# Varying a minibinder against a Flavobacteriaceae glycosyltransferase

The starting design is a helical minibinder of 68 residues, set against a Flavobacteriaceae glycosyltransferase involved in cell wall biosynthesis.

Target: MPQQKVLFIIPVYNEAKRIAVGAYQQAFVFYKNIDFVFINDASTDKTQEIIEGLANVYPNVFCIKNNINKGKAESIRKGVLEFLSDTYIYVGYLDADLATPFKEMVRLLNYATENPHKKIVMGARIKLIGNKVNRSLSRHYFGRIFATIVSQIVLKTPVYDTQCGAKILEVDLAKKLFKDPFYTKWLFDVELLLRFQKKDIQFANKIVEIPLNVWEEKGNSKIKAYDFFLIPFQIIKLYVNYQR

Starting design: GEINFRSPDPRAKALKEELFNVVVEMGPDSPKDEIAEKLREVAKKYGVKDFDKFIPYYFALIEVLKEQ

Predicted complex (target, then binder):
Amino acid sequence: MPQQKVLFIIPVYNEAKRIAVGAYQQAFVFYKNIDFVFINDASTDKTQEIIEGLANVYPNVFCIKNNINKGKAESIRKGVLEFLSDTYIYVGYLDADLATPFKEMVRLLNYATENPHKKIVMGARIKLIGNKVNRSLSRHYFGRIFATIVSQIVLKTPVYDTQCGAKILEVDLAKKLFKDPFYTKWLFDVELLLRFQKKDIQFANKIVEIPLNVWEEKGNSKIKAYDFFLIPFQIIKLYVNYQR
Amino acid sequence: GEINFRSPDPRAKALKEELFNVVVEMGPDSPKDEIAEKLREVAKKYGVKDFDKFIPYYFALIEVLKEQ
Repeated sequence: MPQQKVLFIIPVYNEAKRIAVGAYQQAFVFYKNIDFVFINDASTDKTQEIIEGLANVYPNVFCIKNNINKGKAESIRKGVLEFLSDTYIYVGYLDADLATPFKEMVRLLNYATENPHKKIVMGARIKLIGNKVNRSLSRHYFGRIFATIVSQIVLKTPVYDTQCGAKILEVDLAKKLFKDPFYTKWLFDVELLLRFQKKDIQFANKIVEIPLNVWEEKGNSKIKAYDFFLIPFQIIKLYVNYQR
Repeated sequence: GEINFRSPDPRAKALKEELFNVVVEMGPDSPKDEIAEKLREVAKKYGVKDFDKFIPYYFALIEVLKEQ
């Protein structure tokens, strides 16, 4: 990967007690051709102090913060708009808790570099014989209902896991897809696919889902109970705003 | 002028690269006092005030490099 400059965007909110600093430090040293930007979504704990300590030392590590909590979607969008440059070929985002390990992100990246016609490479949280994908039973069940509705009704394209927090995008496409603010707090991953679908009638041929070999649920959902009950209204909002 | 270590500003990036290279070039077995003094010299060249608060992070970097 000596000629491929890549940006990984890591939105963080109140991760001070859970952030695996050692794993991050090893990744920063090992993956020298990857730049990492933390987007601190106005954390109220010591998260900012921790990520500043990392950004102050590692040359490939950066951070910015939001003045107020704007959510994961707008945090990633801020990272794209403020940090992408012509030097990058790919941009990715992943969850700060490393539910998707860096090795898995790099495996998605390698697929993208080997298959440049695939403009979006997405992880999928599928339990298969011989892999280490661990997901609570309740989240699996509701995730399957959600994905069925979204893939059949909203996207009208077979996508197993729109909400996986591990994605790699080709940089020119990412600039286009993240240009405008998202309509939803929790369904922006679907919005990315809808925006791509609107721009390219053959979008499905330029997207691939790859089952992750390793994924571990960390048990810290940022979705509050009242947000969960708003999910159907967010689906309706997507249908209305992305129709056509 | 303040240098924002956390931004992609070219001057900030150059500073971080030079500080990182001090640790790499001296090696993890060099005396910590000697590493810290070299780090302070680089930070002074870039006009950084209150740099000593960052030195423990560079000692942590030494331990990461030993594990590689």

The binder's opening loop lies beside the target strand carrying Phe62 and Cys63. Its first helix faces the target loop around Pro59, and its third helix runs from the target's Asn56 and Val57 toward Gln25, Gln26 and Val29.

Nothing here is measured: every structure and effect comes from a prediction model. Each mutant is built from, and compared with, the best design so far, called the reference.

## F20L

Q: The binder's Phe20, in the first helix, rests against target Tyr58 and Pro59. What does leucine do here?

A: It is predicted to weaken binding. The model cannot place the mutant reliably, but leucine may cover this patch less fully than a flat ring.

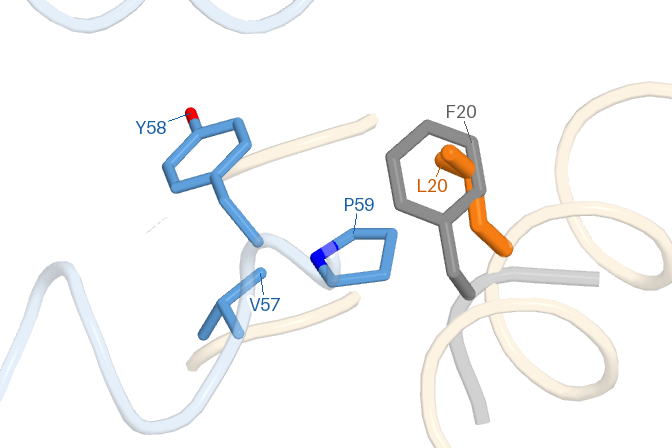
F20L beside target Val57, Tyr58 and Pro59, with the old side chain gray, the new one orange and target residues blue. Here and below, any dashes link polar atoms that lie close in one sampled model; the description keeps to bonds found in a majority of the models.

## R6N/E17V

Q: In the binder's opening loop, Arg6 forms a salt bridge with target Glu52 and touches Ala55 and Cys63. In its first helix, Glu17 meets target Pro59. What if they become asparagine and valine?

A: Predicted affinity is about the same, so the reference stays. Asn6 hydrogen-bonds to Glu52 and touches Cys63, while Val17 still meets Pro59. The salt bridge appears dispensable, though the changes could offset each other.

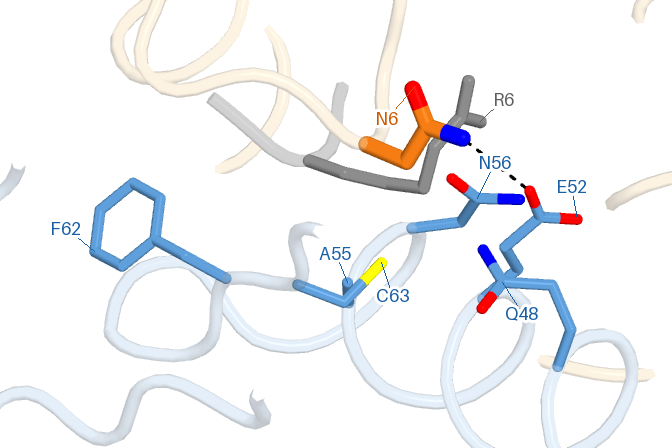
R6N near target Glu52, Ala55 and Cys63.

## P8W/Y58I

Q: The binder's loop residue Pro8 nestles against target Phe62 and Phe83. Its third-helix Tyr58 touches target Val57 and hydrogen-bonds to the Asn56 backbone. How do tryptophan and isoleucine, respectively, fare?

A: This mutant is expected to be a far weaker binder. No dependable pose emerges. Tryptophan may be too bulky and isoleucine lacks a hydrogen-bonding side chain, but neither effect is isolated.

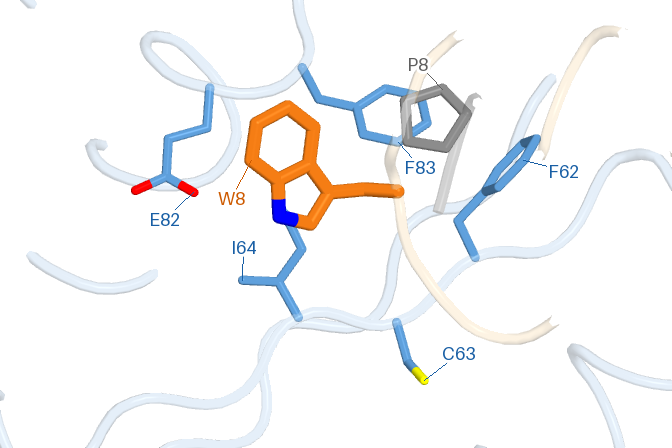
P8W near target Phe62 and Phe83.

## S7F/L65M

Q: Ser7 in the binder's loop grazes target Phe62, and Leu65 in its third helix leans on target Val29. What follows from phenylalanine at 7 and methionine at 65?

A: Predicted affinity is lower. The binder's placement is uncertain, so contacts cannot explain why.

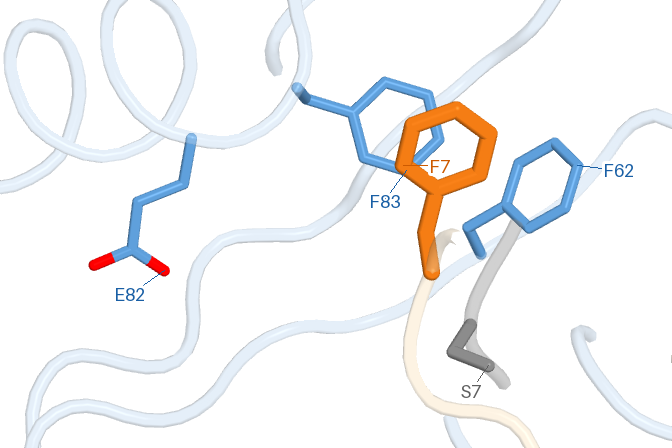
S7F near target Phe62, Glu82 and Phe83.

## F5S/F20V

Q: The binder's loop residue Phe5 covers target Asn56, and its Phe20 covers target Tyr58 and Pro59. What happens with serine at 5 and valine at 20?

A: The pair is predicted to weaken binding, and the starting design remains the reference. There is no trustworthy pose, though losing either ring could plausibly cost packing.

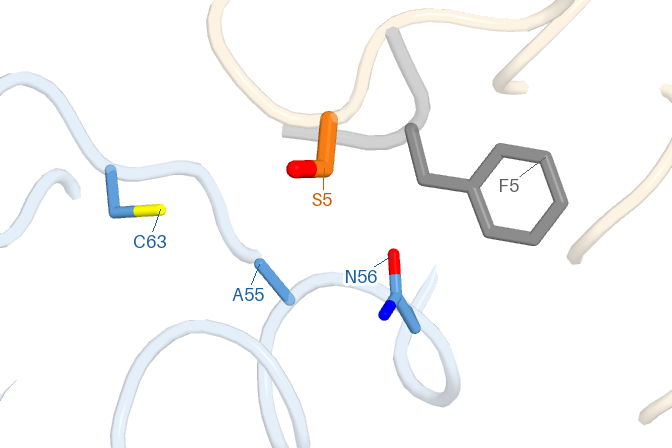
F5S near target Ala55, Asn56 and Cys63.

## Y57E

Q: Tyr57, in the binder's third helix, lies against target Gly53 and Val57. How does glutamate compare?

A: It is predicted to strengthen binding, and this mutant becomes the reference. Glu57 keeps both contacts, while hydrogen bonds appear from binder Arg6 to target Asn56 and from binder Gln68 to target Gln26. A smaller polar side chain may let the binder settle more comfortably.

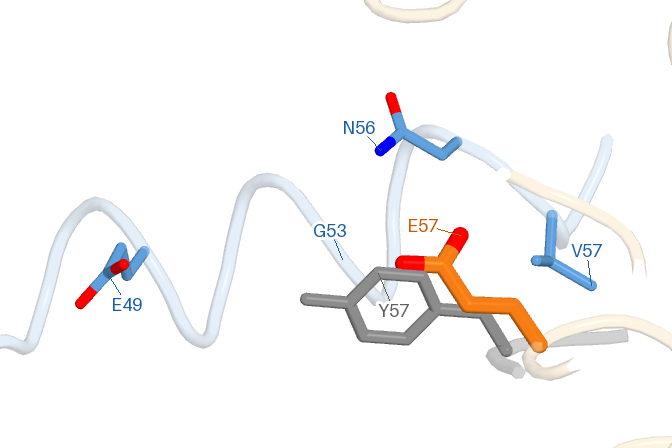
Y57E near target Gly53, Asn56 and Val57.

## R6G/E57N

Q: Binder Arg6 now touches target Glu52, Ala55 and Cys63 and hydrogen-bonds to Asn56. Binder Glu57 meets target Gly53 and Val57. What do glycine at 6 and asparagine at 57 do?

A: Predicted affinity is higher, and both changes carry forward. Gly6 forms a backbone-to-backbone hydrogen bond with Cys63, and Asn57 touches Val57. Glycine may let the loop approach the target strand, although the credit cannot be divided between the changes.

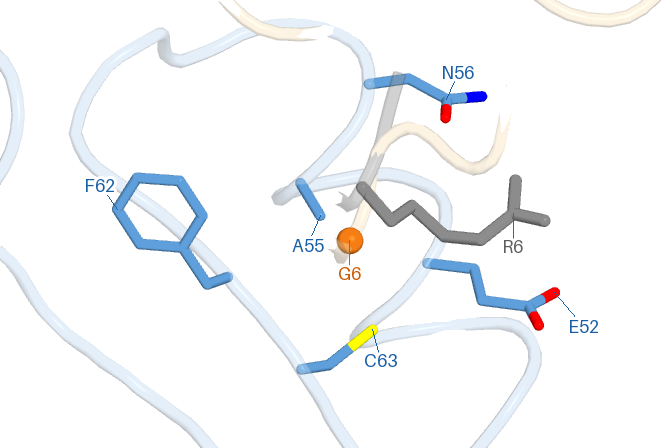
R6G near target Glu52, Asn56 and Cys63.

## F54L/V64Q

Q: In the binder's third helix, Phe54 sits on target Asn56, and Val64 meets target Gln25, Gln26 and Val29. What if they become leucine and glutamine?

A: A much weaker binder is expected. Leu54 still touches Asn56, and Gln64 hydrogen-bonds to the target's Gln25 backbone and Tyr58. However, binder Glu67 loses a hydrogen bond to Gln26, and binder Gln68 leaves Val29. The new polar bonds may not repay the lost packing, though either change could be responsible.

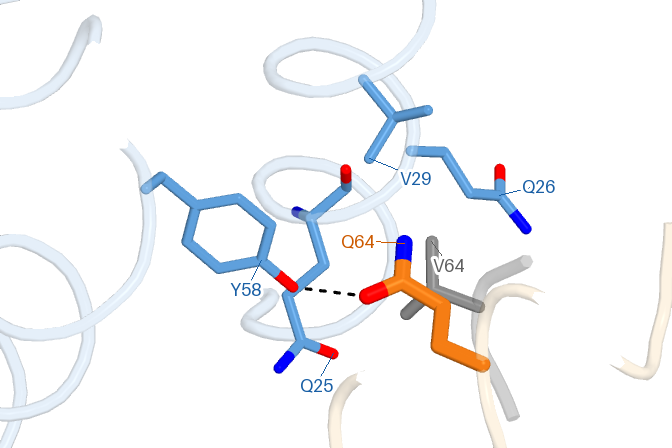
V64Q near target Gln25, Gln26, Val29 and Tyr58.

## V64F

Q: What if binder Val64, against target Gln25, Gln26 and Val29, becomes phenylalanine?

A: The mutant is expected to be a stronger binder and becomes the reference. Phe64 lies against both glutamines, probably offering them a broader surface. Binder Lys16 gains a hydrogen bond to the target's Tyr58 backbone, and binder Asn57 gains one to target Asn56, although the binder's tail loses its bonds to Gln26.

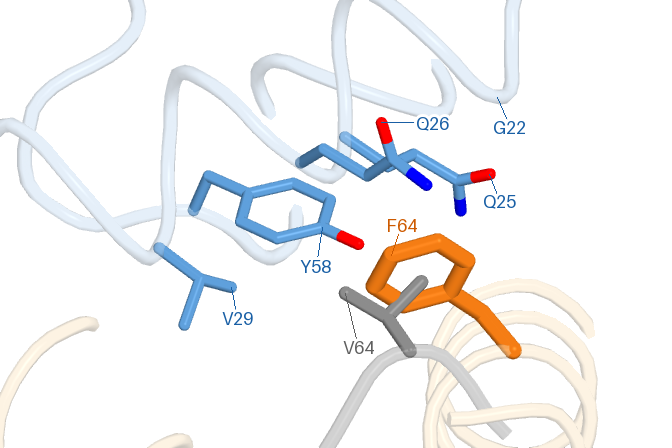
V64F near target Gln25, Gln26 and Val29.

## F54S

Q: Binder Phe54 rests on target Asn56. What is the effect of serine?

A: Predicted affinity is lower. Ser54 hardly reaches Asn56, and the hydrogen bonds just gained by binder Lys16 and Asn57 disappear. The ring may help hold the surrounding interface in position.

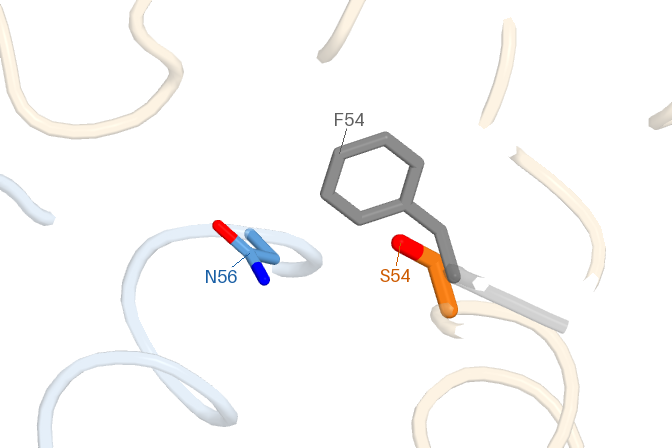
F54S beside target Asn56.

## F5Y/E17D

Q: Binder Phe5 touches target Asn56, and binder Glu17 touches target Pro59. How do tyrosine and aspartate, respectively, compare?

A: Together they are predicted to weaken binding. Both contacts survive, but the same Lys16 and Asn57 hydrogen bonds are lost. The added hydroxyl or the shorter acid may shift how the binder sits.

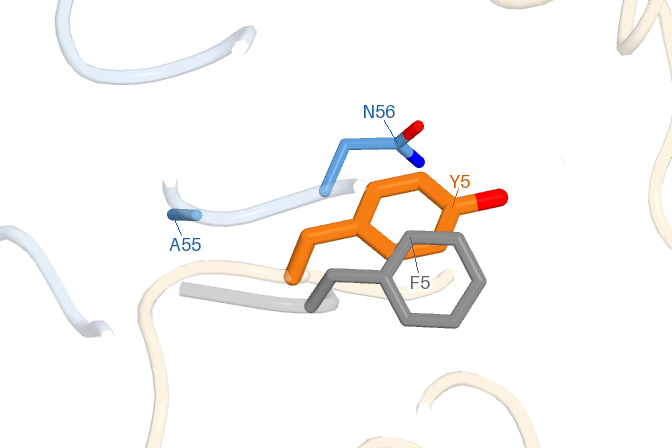
F5Y near target Ala55 and Asn56.

## Q68N

Q: Gln68, at the binder's tail, only brushes target Gln26. What does asparagine do?

A: The change is predicted to weaken binding. Asn68 makes no lasting target contact, and the distant binder Lys13 loses a hydrogen bond to the target's Pro59 backbone. So faint an original contact does not readily explain the result.

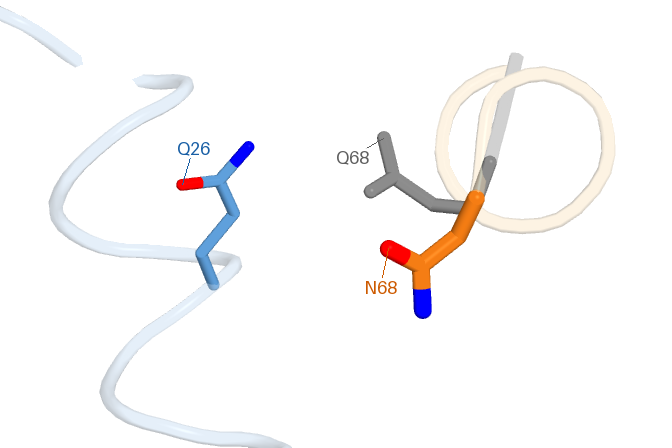
Q68N beside target Gln26.

## F64Y

Q: Binder Phe64 lies against target Gln25 and Gln26. What happens with tyrosine?

A: Predicted affinity is essentially unchanged, and Phe64 stays. Tyr64 touches Gln25 and hydrogen-bonds to the Gln26 backbone, suggesting that the ring matters more than the extra bond.

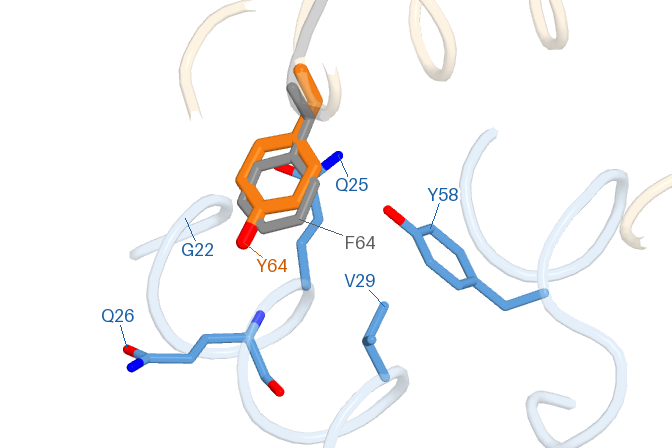
F64Y near target Gln25 and Gln26.

## K16L

Q: Lys16, in the binder's first helix, hydrogen-bonds to the backbone of target Ala55, Tyr58 and Val61, and lies along Asn56, Tyr58 and Pro59. How does leucine fare?

A: Predicted affinity is far lower, and the model finds no convincing placement. Leucine has no amino group on its side chain to donate hydrogen bonds to backbone carbonyls, which probably explains the drop.

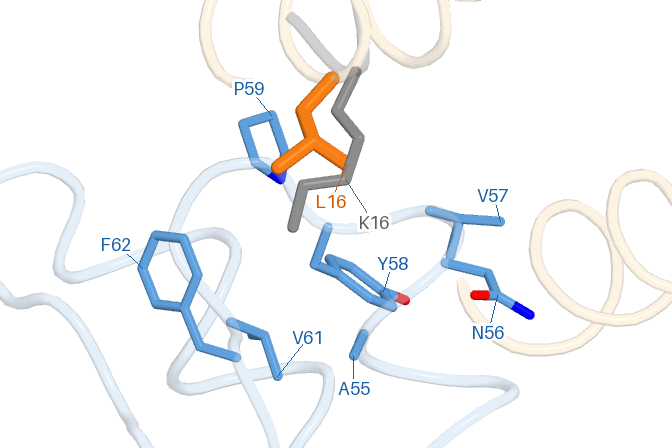
K16L laid onto the earlier design's pose, near target Ala55, Tyr58 and Val61.

## G6R/K16R

Q: Binder Gly6 bonds to the backbone of target Cys63, and binder Lys16 to that of target Ala55, Tyr58 and Val61. What if both become arginine?

A: This is predicted to weaken binding greatly. Arg6 gains a salt bridge with target Glu52 and a hydrogen bond to Asn56, but loses the Cys63 bond. Arg16 bonds to the target's Pro59 backbone in place of lysine's partners. Its broad tip may fit this site poorly, although the change at 6 could also contribute.

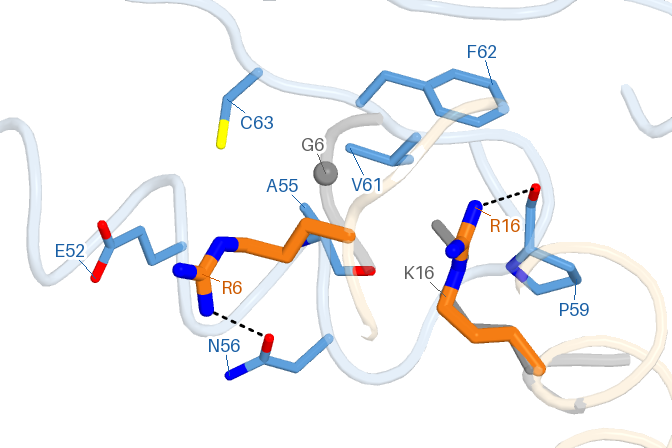
G6R and K16R near target Glu52, Asn56, Pro59 and Cys63.

## F20V/F54Y

Q: Binder Phe20 covers target Tyr58 and Pro59, while binder Phe54 meets target Asn56. What comes of valine at 20 and tyrosine at 54?

A: The mutant is expected to be a far weaker binder. Val20 keeps Pro59 but loses target Tyr58, while Tyr54 stays on Asn56. Binder Lys13 and Asn57 also lose hydrogen bonds. Reduced coverage at 20 would fit the earlier mutants, but tyrosine may share the blame.

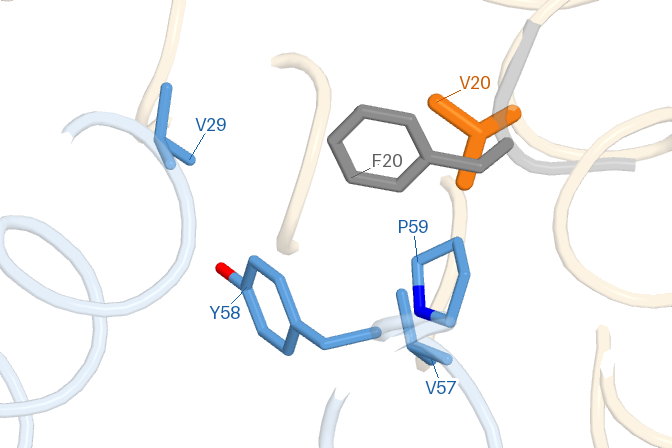
F20V near target Tyr58 and Pro59.

## R6G/Y57N/V64F

The best design of the series carries these changes from the start. Its predicted affinity is far higher than the starting design's, and its interface is modelled with confidence.

Final design: GEINFGSPDPRAKALKEELFNVVVEMGPDSPKDEIAEKLREVAKKYGVKDFDKFIPNYFALIEFLKEQ

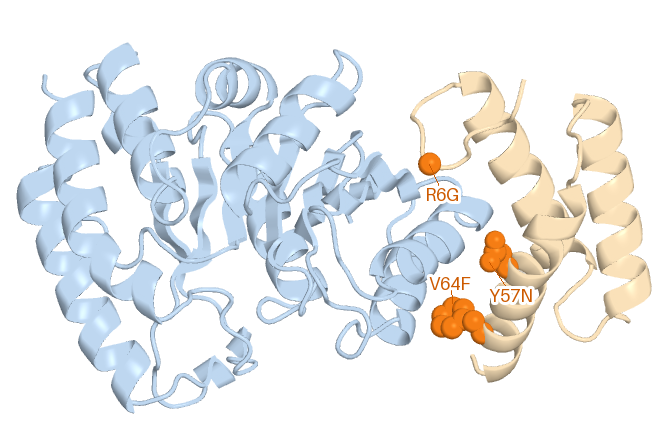
The final complex, with the target pale blue, the binder pale orange and the side chains that differ from the start as orange spheres.

## What this target wants from a binder

The predictions favor lysine at binder position 16, where it reaches the backbone of target Ala55, Tyr58 and Val61. Around it they favor rings: phenylalanine at 20 over target Tyr58 and Pro59, phenylalanine at 54 on target Asn56, and phenylalanine or tyrosine at 64 beside target Gln25 and Gln26.

They also prefer a polar side chain smaller than tyrosine at binder position 57. The best combination tried pairs asparagine there with glycine at 6, whose backbone bonds to the target strand. Binder Phe5, Pro8 and Tyr58 seem worth keeping, though they are altered only in paired changes, and glutamine is preferred to asparagine at 68.

The predictions argue against replacing the binder's Lys16, shrinking its rings at 20 and 54, or assuming that an added salt bridge or hydrogen bond will make up for lost packing and backbone contacts.